Q: The target is an ssDNA binding protein: MSIEKRYRLGKSEVAGLGKLYLHGGQALKRDELDLTNPEYAVFAKLAWFGLAQRETEQRWSITDLGIAFVEGRARVQSTAVTVDREFSHLEGELVRAGDVNQEFYFEVAA

The starting nanobody, numbered sequentially like the target, is: QWQLVESGGGLVQAGGSLRLSCTASGFDSSGHSMGWYRQTAGNEREWVAFISINGIESYADSVKGRFTISRDNAKNTVYLQMNSLKPEDTAVYYCATIDLEGEVINRYWGQGTPVTVSS

All structures and effects on binding here are computed predictions, not measurements.

Does I98->Q in the binder's CDR3 weaken the interaction with the target?

A: Yes, it is predicted to weaken it. I98 rests against the target's helical D64, I67 and A68, and its backbone hydrogen-bonds to target R73. With glutamine, the binder cannot be placed reliably, which suggests that this spot prefers a nonpolar side chain. The starting design remains the incumbent.

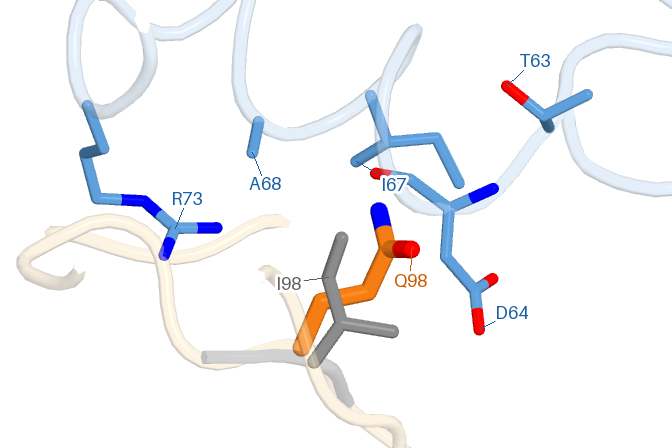
I98->Q is overlaid on the earlier pose, with the old side chain gray, the new one orange, and target D64, I67, A68 and R73 blue. These views use one predicted model apiece and draw its polar contacts as dashes; a bond that most other predictions lack is treated as absent in the text.

Q: Would swapping the incumbent for the N54->R design improve our hit?

A: No, it is a predicted setback. In CDR2, N54 touches target F106 and hydrogen-bonds to the backbone of E107. Arginine leaves the binding mode uncertain, perhaps because it is too long for that close fit. N54 stays.

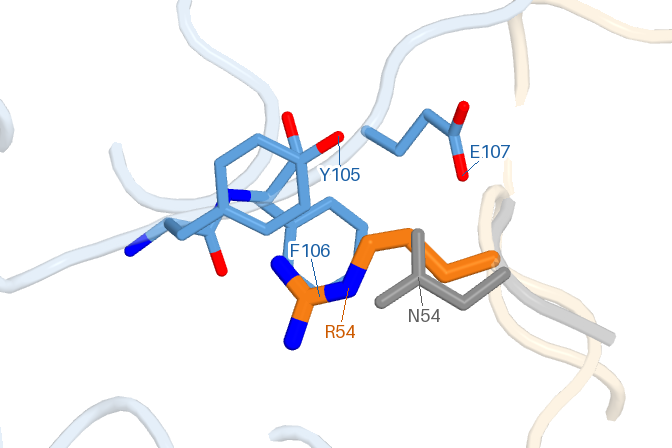
N54->R is overlaid on the earlier pose beside target Y105, F106 and E107.

Q: Is I105->V expected to enhance or reduce affinity?

A: It is expected to enhance it, and this design becomes the incumbent. Both side chains reach from CDR3 to target D64 and L65, so the contacts do not explain the gain. The smaller valine may simply fit more comfortably.

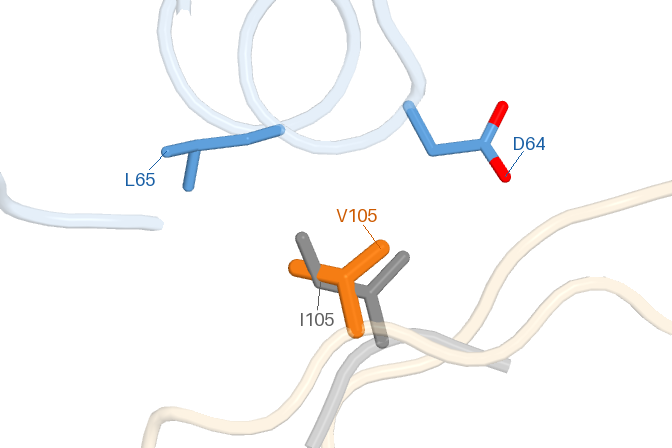
I105->V is shown against target D64 and L65.

Q: Would the S29->F design bind better or worse than the incumbent?

A: Far better, by prediction, so F29 is carried forward with V105. Neither residue at this CDR1 position touches the target consistently. Elsewhere, the backbones of binder G31 and I53 gain hydrogen bonds to target R73 and Y21 respectively, and binder S33 meets Y21, while I98 loses target A68. Phenylalanine may act indirectly by shaping the loop.

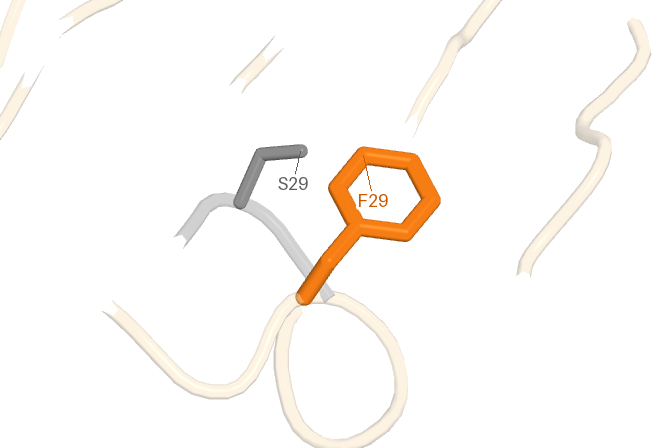
S29->F is shown with no target residue near enough to draw.

Q: Does E103->D weaken the interaction?

A: No, the modelled interaction is essentially unaffected. The shorter aspartate gives up the salt bridge from CDR3 to target R75, so that bridge seems to contribute little. The incumbent keeps E103.

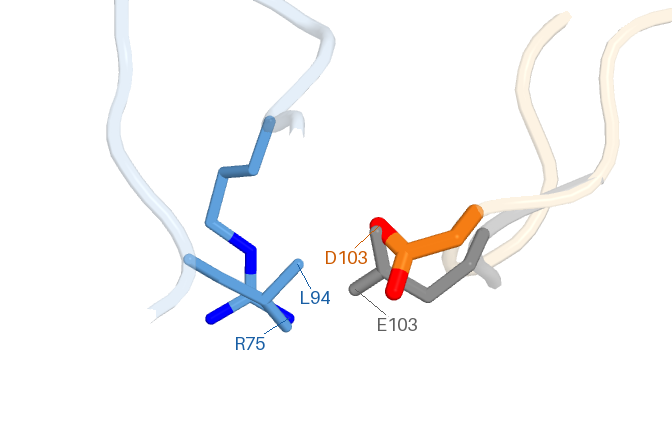
E103->D is shown with target R75 and L94.

Q: Would switching to F50->S improve the binder?

A: No, it is a large predicted setback, and F50 stays. This CDR2 ring lies against target Y21 and G24, and with serine no dependable pose emerges. A small polar group probably cannot cover the same surface.

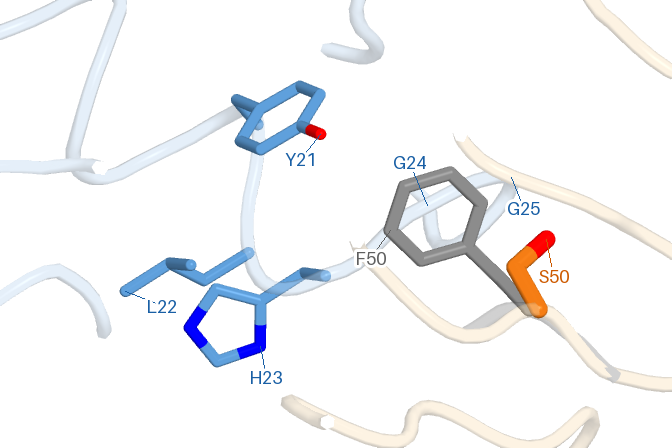
F50->S is overlaid on the earlier pose beside target Y21 through G25.

Q: Is H32->L expected to raise or lower affinity?

A: It is expected to lower it, so H32 is retained. This CDR1 histidine both leans on target R73 and hydrogen-bonds to it, whereas leucine only grazes it. Binder G31 also loses its bond to R73, and S33 loses its contact with target Y21 and its backbone bond to E71. Binder I98 regains target A68 and D99 forms a salt bridge with R73, apparently without making up the loss.

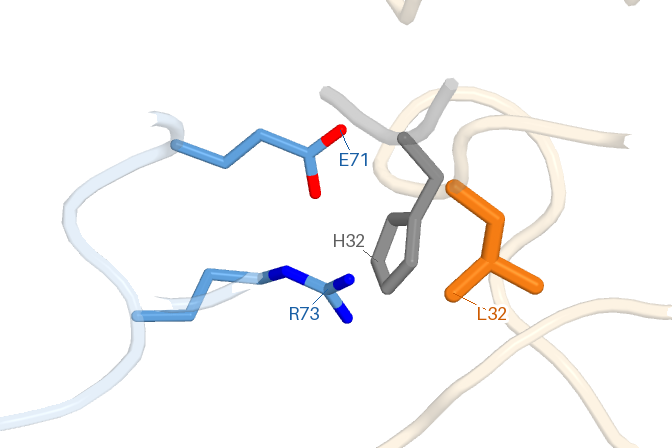
H32->L is shown with target E71 and R73.

Q: Would R107->Q bind better or worse than the incumbent?

A: Far worse, in the prediction. R107 in CDR3 forms a salt bridge with target D64, and neutral glutamine leaves the binder without a convincing placement. The charge pairing looks important, and R107 stays.

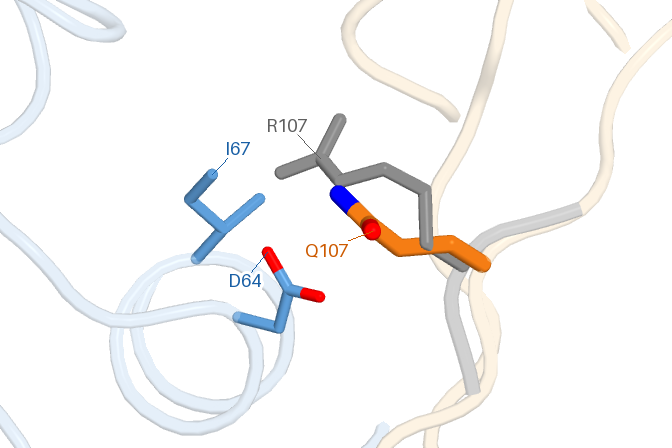
R107->Q is overlaid on the earlier pose beside target D64 and I67.

Q: Does D28->T loosen the binder's hold on the target?

A: No, the predicted interaction tightens, and T28 joins the incumbent. Neither residue at this CDR1 position makes a lasting target contact, so the effect is presumably indirect. Binder N73, in the framework, gains a hydrogen bond to the backbone of target A109, and binder D99 gains a salt bridge with target R73. Binder S58 loses a bond to the backbone of target G24.

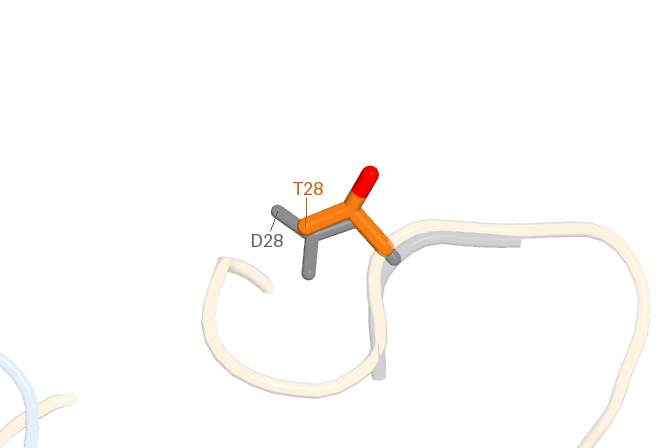
D28->T is shown with no target residue in drawing range.

Q: Would replacing the incumbent with V105->K be an improvement?

A: No, it is a major computed setback, and V105 stays. Valine's contacts with target D64 and L65 disappear as the binder docks differently, with lysine against the target's E103, F104 and Y105 and its backbone bonded to that stretch. A long, charged side chain seems ill-suited to the original site.

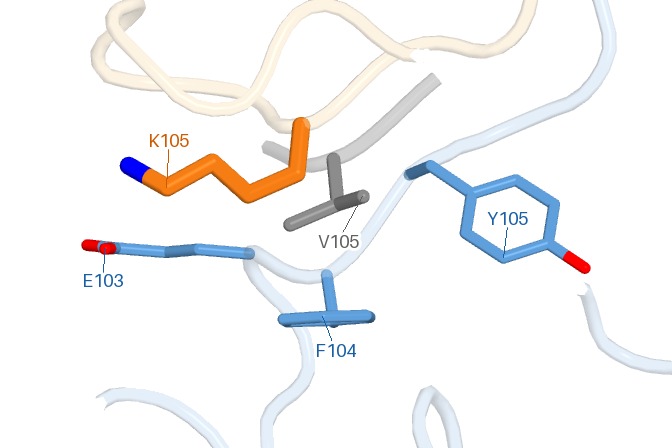
V105->K is shown by target E103, F104 and Y105, with the old binder laid onto the new pose.

Q: Is S58->G expected to be affinity-enhancing or affinity-reducing?

A: It is expected to be strongly reducing. S58 in CDR2 touches target H23 and hydrogen-bonds to its backbone, while glycine merely brushes L22. Neighboring binder Y59 also loses its backbone bond to target Q26. The hydroxyl probably secures this edge of the interface, and S58 is kept.

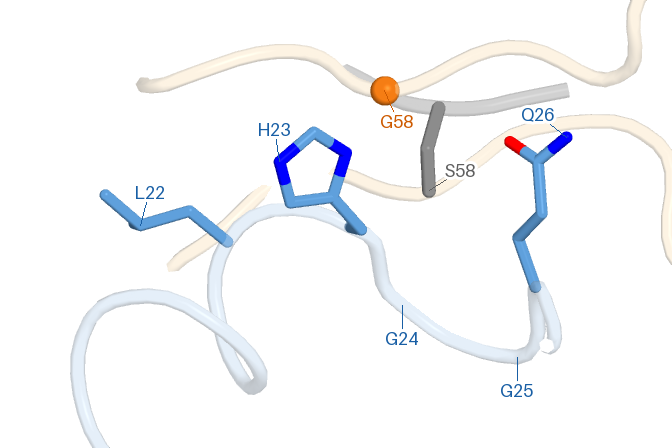
S58->G is shown beside target L22 through Q26.

Q: Would the V105->R design bind better or worse?

A: It is predicted to bind far worse, so valine remains. Valine nestles against target D64 and L65, but arginine yields no trustworthy pose. As with lysine, a compact nonpolar fit appears to matter more than offering D64 a positive charge.

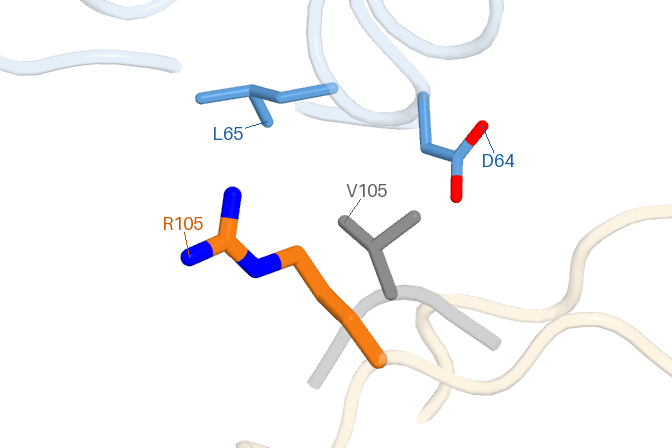
V105->R is shown with target D64 and L65.

Q: Does I98->P weaken the interaction?

A: No, predicted binding is essentially unchanged. Proline preserves the contacts with target D64 and I67 and the backbone bond to R73, and binder R107 adds packing against D64. Given the glutamine result, this supports a nonpolar preference here. The incumbent retains I98.

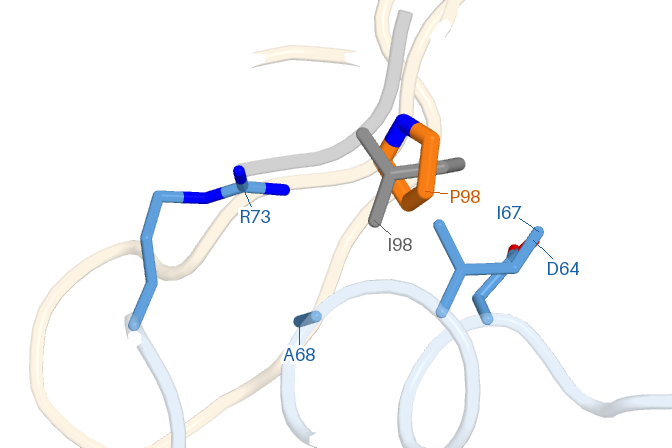
I98->P is shown among target D64, I67, A68 and R73.

Q: Would adopting S33->I improve our hit?

A: No, the prediction is a severe setback. S33 in CDR1 touches target Y21 and hydrogen-bonds to E71 through both backbone and side chain. With isoleucine the pose is unresolved, plausibly because it adds bulk and removes the hydroxyl. S33 stays.

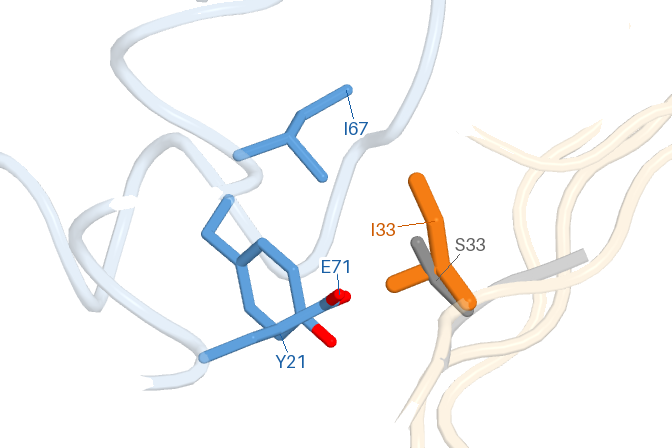
S33->I is overlaid on the earlier pose beside target Y21, I67 and E71.

Q: Is S52->T expected to enhance or reduce affinity?

A: It is expected to do neither. Threonine keeps this CDR2 position's contact with target Y21 and adds L22, while binder F50 reaches target I67. The extra methyl seems tolerated without benefit, and the incumbent is unchanged.

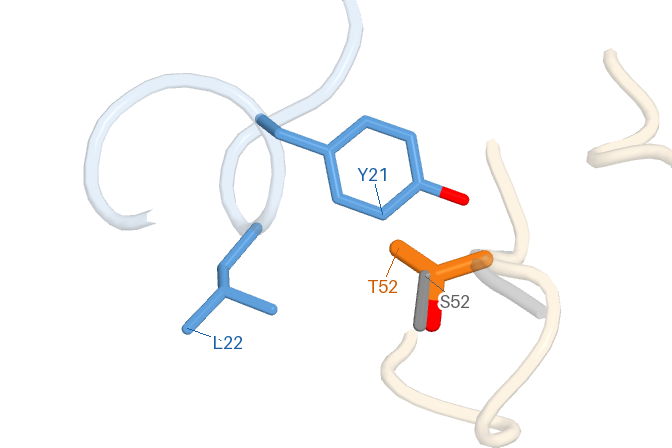
S52->T is shown with target Y21 and L22.

Q: Would F50->L bind better or worse than the incumbent?

A: Far worse, as modelled, so F50 stays. Leucine still reaches target G24 but loses Y21. Binder S33 loses its packing against Y21 too, and the backbone bonds from binder I53 to Y21 and from G31 to target R73 vanish. Together with the serine result, this suggests that the aromatic ring supplies more than hydrophobicity.

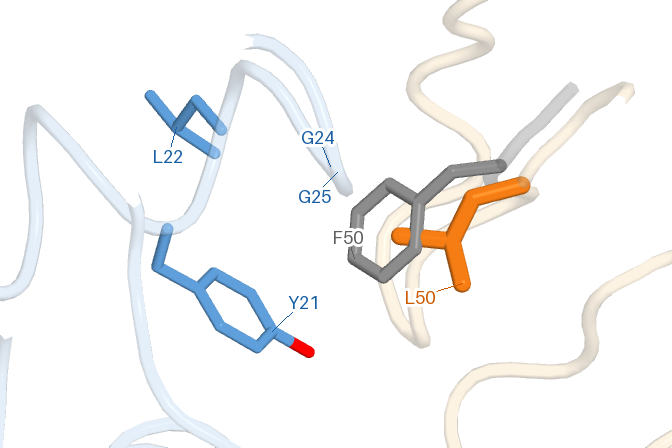
F50->L is shown with target Y21, L22, G24 and G25.

Q: Which design is best overall?

A: D28->T/S29->F/I105->V is predicted to bind far better than the start, with a confidently modelled interface. Its sequence is: QWQLVESGGGLVQAGGSLRLSCTASGFTFSGHSMGWYRQTAGNEREWVAFISINGIESYADSVKGRFTISRDNAKNTVYLQMNSLKPEDTAVYYCATIDLEGEVVNRYWGQGTPVTVSS

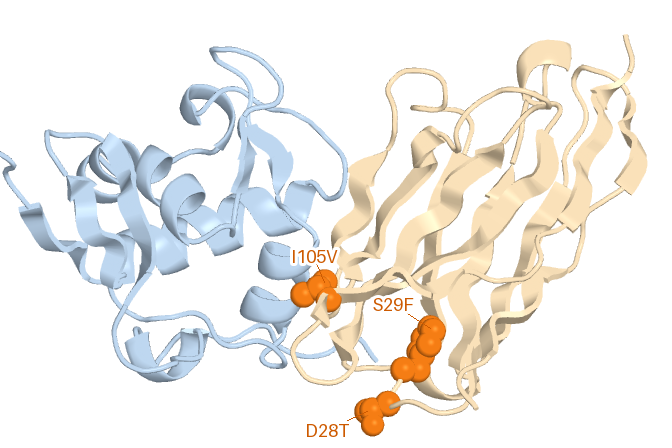
The whole final complex shows the target pale blue, the binder pale orange, and the D28->T/S29->F/I105->V side chains as orange spheres.

Q: What does this target want from a binder?

A: Along the target's Y21 to Q26 stretch, the predictions favor an aromatic ring at binder position 50 and a hydrogen-bonding serine at 58, with serine or threonine at 52. Against target F106, they prefer asparagine to arginine at 54. Target E71 and R73 are best met by the binder's polar S33 and H32, apparently helped by T28 and F29, which make no steady contact themselves.

On the target helix bearing D64, the predictions favor a positively charged arginine at binder position 107, nonpolar isoleucine or proline at 98, and a compact valine at 105. The salt bridge from binder R107 appears to matter much more than the one from binder E103.

They disfavor long, positively charged side chains at binder position 105, glutamine at 98 or 107, smaller nonaromatic residues at 50, and the loss of hydrogen-bonding side chains at 32, 33 or 58.